The target was a bacterial protein of the RidA family. Its binding site combined an exposed strand with a neighbouring helix that carried both nonpolar and acidic side chains.

Target sequence: MGDTIYVAGTVGFEYDTKTISDDPAEQTRQTFRNIESALAEIGSSFSDVVRMITYYTDQNDWDAIGEVLREQLKDVRPVNAGARVGLFDPRKVEISAIAVRKSI

Starting nanobody: QVQLVESGGGLVQAGGSLRLSCAASGSISSFKRLGWYRQAPGKQRELVAVIFVGGITIYADSVEGRSTISSDNAKNTVYLQLSSLKPEDTAVYYCNAVEVLGPGGLRAIDYWGQGTQVTVSS

Predicted complex (target, then binder):
């Protein structure tokens, strides 16, 4: 078993431009890019992710968020859950993840 | 060249808390990531916590739920708050910073501090 790491709640903020999309689907895509980039920096990838929790604020956004989740996770099958929560504007989605890195 | 200086280590009883500080000689806002690693005697250096530009944080399982990494750009300092300390947390704790340079960010430079000893007694 490799080491287990926790990716704390991550939002779809684009740090190079300091912007965040109004579109919940795009926020979700950017969140995945942010998590993937962070995982890559520590020698991991989305293929190592075993559990995710997706936090969202508006039930009307869930279909759009869910479509992105299905697309992004089609080849990786983590245990995944959604929870409706309060987030500070303009955040519509936040994802946390647990990954298990393979040993060298 | 950036220098990193750790402080805040020491002897603490199990169940106690410490805050480690890492002061950088230059602006930390330009680093891609900042982090804390630790090395116990006879073991390899292991990740403890990392904070990325943009605020993403990653924690090792061994400290998840009892540690917080944060940064203060105005003070050019990164912090690691540790609580519920256990004897197995005894190690030298190293601050790490990664700067990305060059076109497209293809060059990376790792900076390491000298380390600060944390000893947790039972």

Both chains are numbered sequentially, with no antibody numbering scheme. The structures were modeled, so every binding effect here is a prediction, not a measurement.

Initially, binder T57, Y59 and D61 formed backbone hydrogen bonds with target A8, Y6 and T4. Binder I58 nestled between the strand and helix, while K32 and R33 in CDR1 formed salt bridges with target E41. Each trial altered the parent sequence, the best design up to that point, and only improvements were carried forward.

## Trial 1: V98R

Variant V98R was predicted to behave much like the parent sequence. In CDR3, valine had made no lasting target contact, whereas arginine formed a salt bridge with target E41. That glutamate already had positive partners, so another may have added little.

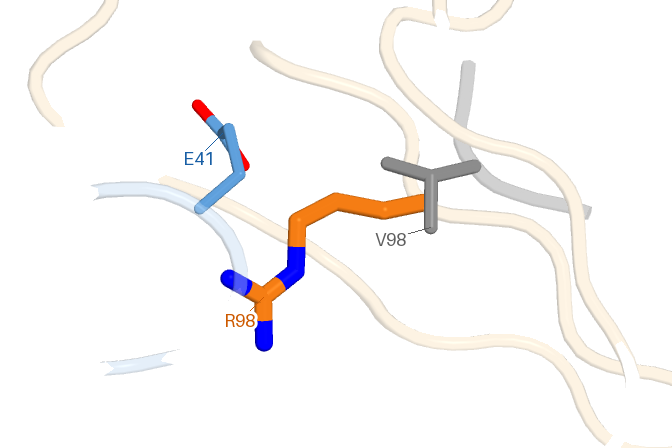
Binder swap V98R beside target E41, with the old side chain gray, the new one orange and target residues blue. These views use one predicted model apiece and draw its polar contacts as dashes; the text follows the consensus of the predictions, so the two can differ.

## Trial 2: I56V+Y59R

Compared with the parent sequence, I56V+Y59R showed a predicted loss of affinity. In CDR2, I56 had rested against target T10, N34 and A38, and Y59 had bonded to the backbone of target Y6. The variant could not be placed reliably, and neither swap could be singled out.

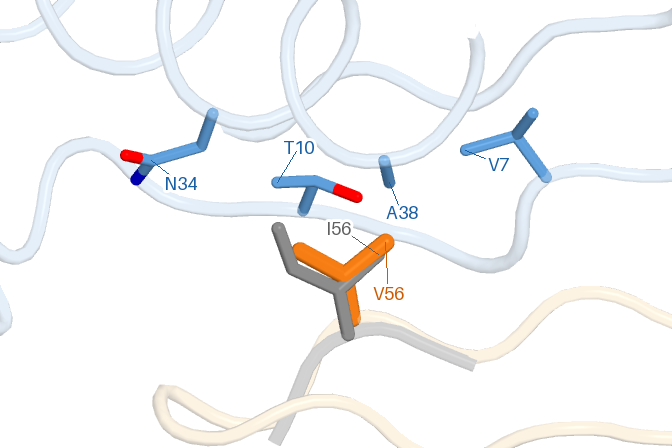
I56V with target V7, T10, N34 and A38.

## Trial 3: R33H

R33H was computed to lower affinity. Arginine had formed a salt bridge with target E41, and the variant's position was uncertain. Histidine is shorter and mostly neutral, probably making it a poorer partner for glutamate.

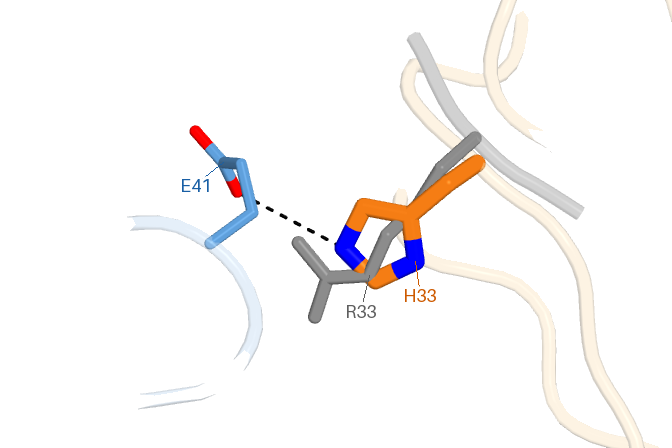
R33H with target E41.

## Trial 4: Y59N

The modeling suggested that Y59N loosened binding, and it yielded no dependable complex. Asparagine could in principle make the same backbone bond to target Y6, so the known contact did not explain the loss. The tyrosine ring may have supported the binder's local shape.

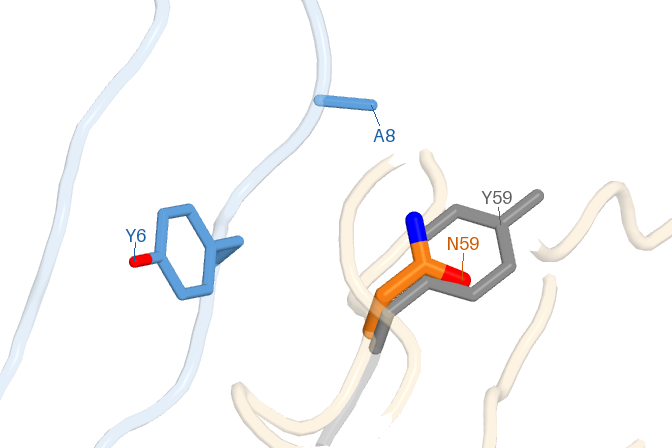
Y59N with target Y6 and A8.

## Trial 5: I58F+Y59E

Variant I58F+Y59E behaved as a weaker binder in the prediction, with no trustworthy placement. Binder I58 had fitted among target I5, V7, A38 and I42. Phenylalanine may have crowded that nonpolar patch, but the simultaneous loss of binder Y59 could also have been responsible.

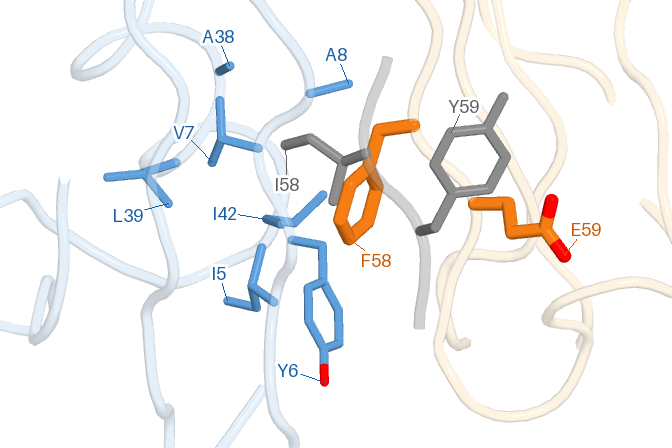
I58F+Y59E with target I5, Y6, V7, A38, L39 and I42.

## Trial 6: R33K

Relative to the parent sequence, R33K showed essentially unchanged predicted affinity. The salt bridge to target E41 gave way to glancing contact with E41 and I42. Since lysine was tolerated and histidine was not, a long, positive side chain may have mattered more than that exact bridge.

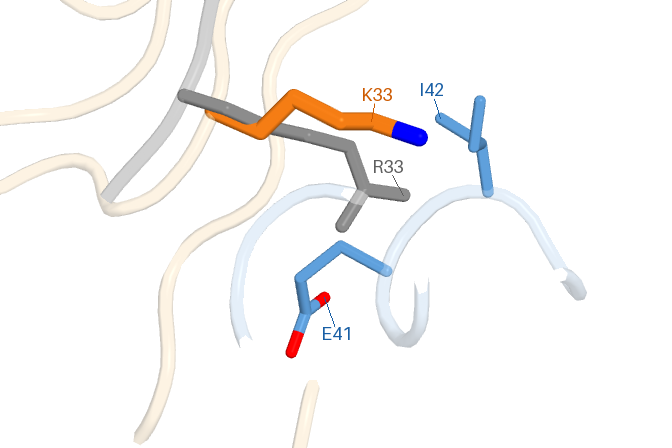
R33K with target E41 and I42.

## Trial 7: R33S+I56V

R33S+I56V was predicted to reduce affinity, and its binding arrangement was unresolved. Serine removed the charge that had paired with target E41, while valine shortened the side chain facing target T10, N34 and A38. Their effects could not be separated here.

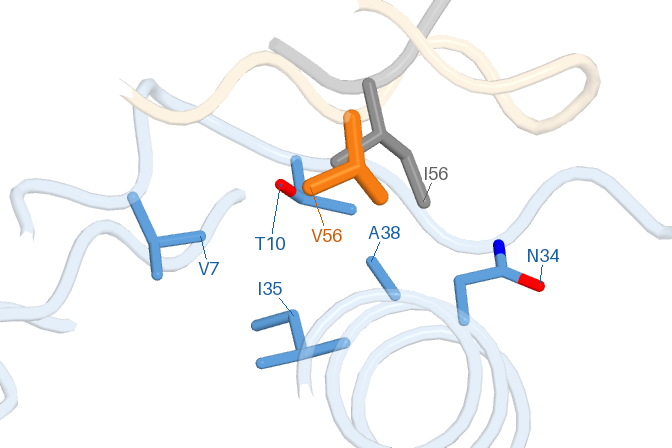
I56V with target V7, T10, N34, I35 and A38.

## Trial 8: K32S+R33G

The model indicated that K32S+R33G weakened binding, without settling on a convincing complex. Both original residues had formed salt bridges with target E41. Removing their charges probably left that glutamate poorly matched, and glycine may also have made CDR1 more flexible.

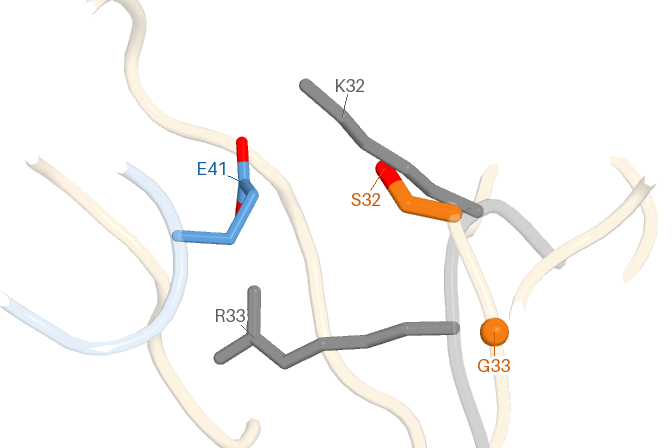
K32S+R33G near target E41, with the variant laid onto the earlier design's pose.

## Trial 9: I56V

Variant I56V was predicted to be an improved binder and became the parent sequence. Valine stayed against target N34 and A38 but gave up the contact with T10. A smaller nonpolar side chain may have sat more comfortably against the helix. In hindsight, the losses in trials 2 and 7 probably came from the accompanying swaps.

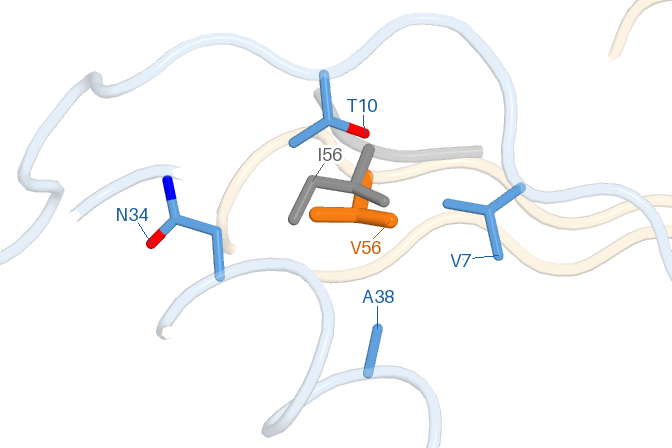
I56V with target V7, T10, N34 and A38.

## Trial 10: F52T+V98R

Against the parent sequence, F52T+V98R showed a predicted gain in affinity, and both swaps were kept. In CDR2, threonine retained phenylalanine's contacts with target A38 and E41. Binder R98 gained a salt bridge to E41, while K32 lost its own. Binder V50, V56 and I58 also picked up contacts with target I42, T10 and L39, respectively.

Removing the bulky ring may have let the surfaces settle together. V98R alone had been neutral in an earlier parent, but F52T was never tried alone, so the gain belonged to the pair.

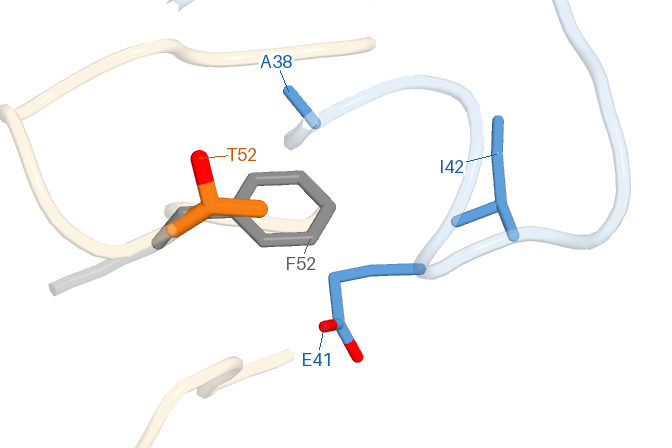
F52T with target A38, E41 and I42.

## Trial 11: V53I+G54N

V53I+G54N was computed to enhance affinity, and the pair was carried forward. At this end of CDR2, isoleucine leaned against target Y15 as valine had. Glycine had only grazed Y15, while asparagine also brushed target N34 and S37. Fuller coverage of the ring and a polar neighbour for the helix could have helped, though neither swap was isolated.

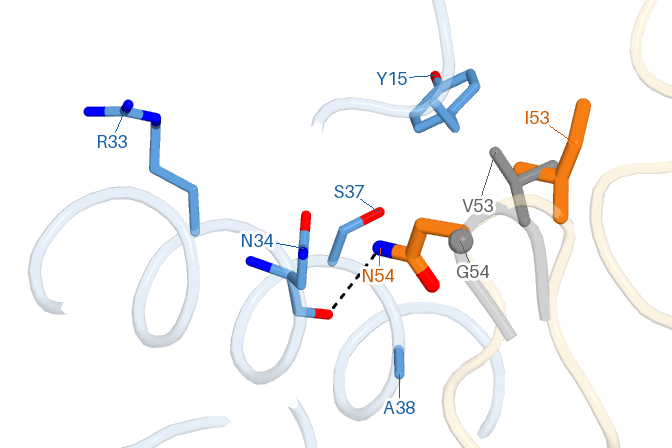
V53I+G54N with target Y15, R33, N34, S37 and A38.

## Trial 12: V56I+I58M

The modeled complex suggested that V56I+I58M greatly loosened binding. Isoleucine added target T10 to valine's contacts, and methionine met the same nonpolar residues as I58. Elsewhere, however, binder I53 lost target Y15, and R98 lost its salt bridge to target E41. The swaps may have shifted the binder, so that good local contact came at a cost farther away.

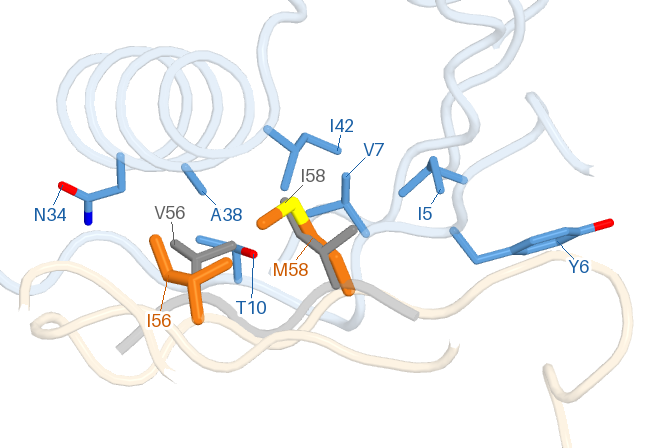
V56I+I58M with target I5, Y6, V7, T10, N34, A38 and I42.

## Trial 13: V56D

Variant V56D behaved as a severely compromised binder in the modeling and could not be positioned reliably. Valine had lain against target N34 and A38. Aspartate would probably have had to shed water there without a positive partner to compensate.

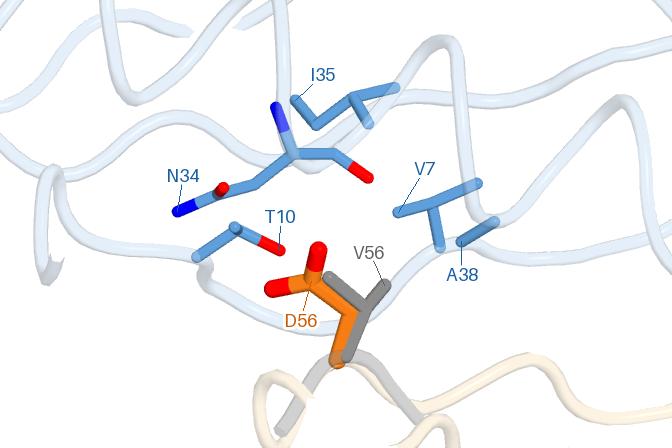
V56D near target V7, T10, N34 and A38, with the variant laid onto the earlier design's pose.

## Trial 14: Y59S+R98Y

Compared with the parent sequence, Y59S+R98Y showed a large predicted loss of affinity. Serine preserved the backbone bond to target Y6, but tyrosine at binder position 98 only skimmed target E41, forfeiting the salt bridge. Binder L47 and V50 also lost contact with target I42. Either swap could have unsettled the fit along the helix.

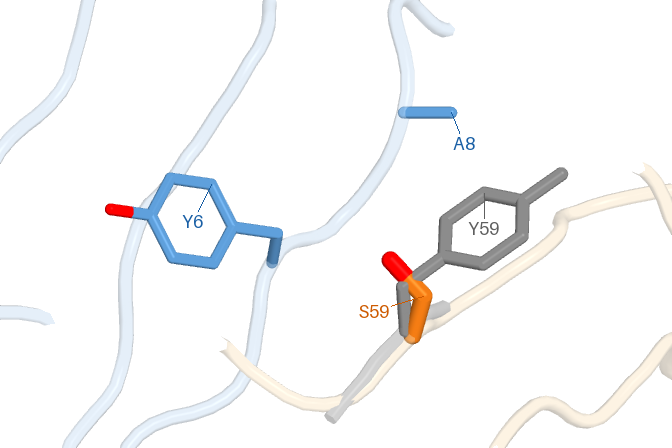
Y59S with target Y6 and A8.

## Trial 15: K32F+Y59F

K32F+Y59F was predicted to lower affinity sharply, and no credible complex emerged. Binder K32 had by then made only marginal contact with target E41, and Y59 had bonded to target Y6 through its backbone. Those contacts explained little, though losing the lysine's charge or the tyrosine's hydroxyl may have mattered.

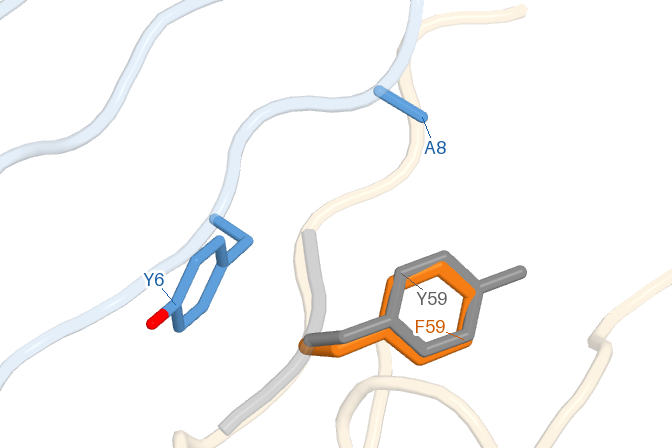
Y59F with target Y6 and A8.

## Trial 16: N54F+Y59S

The modeled complex pointed to much looser binding for N54F+Y59S. Phenylalanine pressed against target Y15 and S37, which asparagine had only brushed, and serine kept the backbone bond to target Y6. Yet binder L47 lost target I42, and T52 lost its contact with target E41. The loss of L47's contact in both Y59S variants hinted that the tyrosine helped organize this surface.

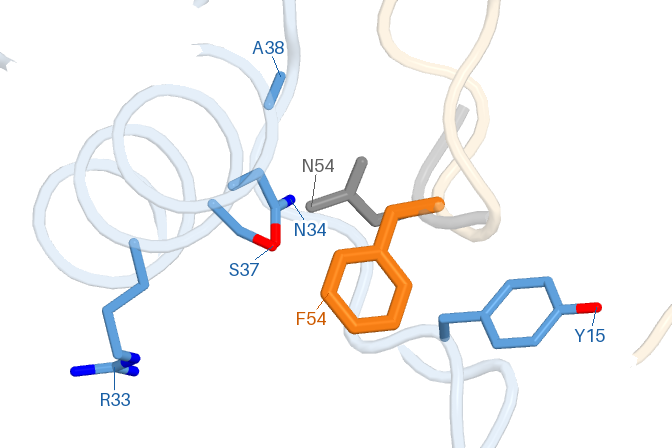
N54F with target Y15, R33, N34, S37 and A38.

## Trial 17: V56K+Y59M

Variant V56K+Y59M was modeled as a far poorer binder, with an uncertain placement. Lysine put a long, charged side chain where valine had fitted against target N34 and A38. That mismatch resembled V56D, although replacing binder Y59, the backbone partner of target Y6, may also have contributed.

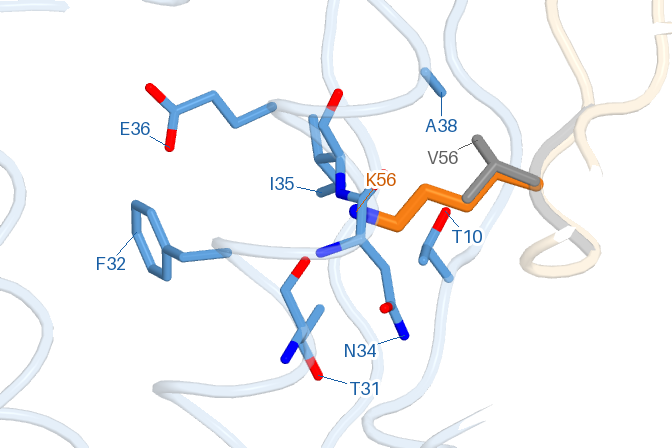
V56K near target T10, N34, I35 and A38, with the variant laid onto the earlier design's pose.

## Trial 18: K32N

Relative to the parent sequence, K32N showed a drop in predicted affinity. Both lysine and asparagine made only faint contact with target E41, so direct contacts did not account for it. Lysine may have attracted the glutamate from a distance or helped shape CDR1.

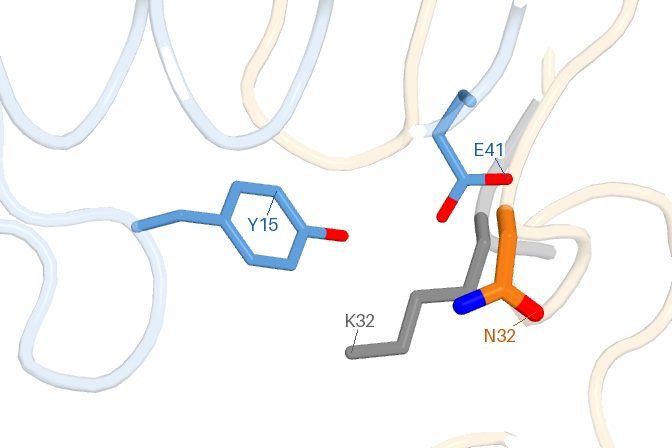
K32N with target Y15 and E41.

## Trial 19: R33H+R98Y

R33H+R98Y was computed to reduce affinity greatly, leaving no reliable binding arrangement. Binder R33 had lain against target E41 and hydrogen-bonded to its backbone, while R98 had supplied the salt bridge. Replacing both arginines probably deprived that residue of its main partners.

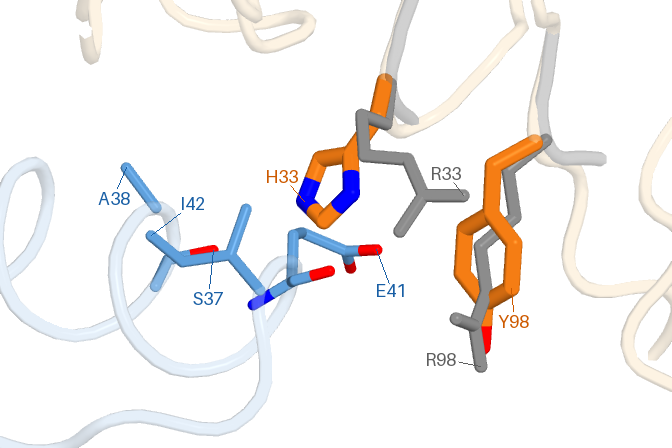
R33H+R98Y near target S37, A38, E41 and I42, with the variant laid onto the earlier design's pose.

## The resulting design

The best design came from trial 11 and carried F52T+V53I+G54N+I56V+V98R. It was predicted to bind far better than the starting nanobody, with moderate confidence in the modeled interface.

Final sequence: QVQLVESGGGLVQAGGSLRLSCAASGSISSFKRLGWYRQAPGKQRELVAVITINGVTIYADSVEGRSTISSDNAKNTVYLQLSSLKPEDTAVYYCNAREVLGPGGLRAIDYWGQGTQVTVSS

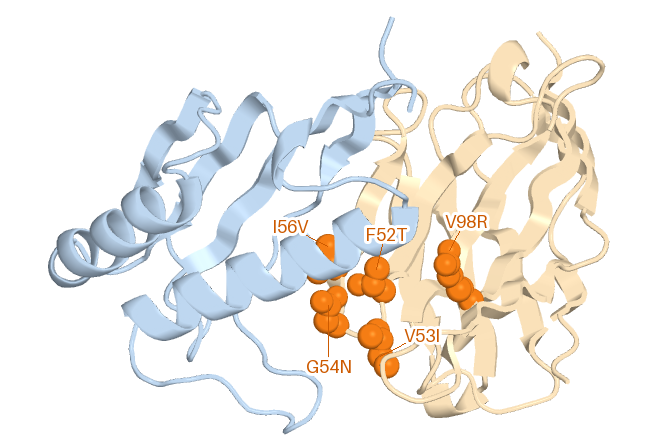
The whole final complex, with the target pale blue, the binder pale orange and side chains that differ from the start as orange spheres.

## What the predictions favored

Along the target strand, the favored design paired the backbones of binder T57, Y59 and D61 with target A8, Y6 and T4, while binder D61 and E64 flanked the Y6 side chain. Tyrosine appeared worth keeping at binder position 59: every variant replacing it fared worse, although only Y59N was tried alone.

Against the target's nonpolar patch and helix, the predictions favored isoleucine at binder position 58 and compact valine at 56, with L47 and V50 covering target I42. Threonine at binder position 52, isoleucine at 53 and asparagine at 54 completed this surface out to target Y15, though each arrived as part of a pair.

Around target E41, they favored long, positive binder side chains: lysine at 32, arginine at 33 (where lysine was tolerated early on) and arginine at 98 alongside T52. They argued against removing those charges, placing a charge at binder position 56 or, less certainly, replacing I58 with a bulkier or more flexible residue.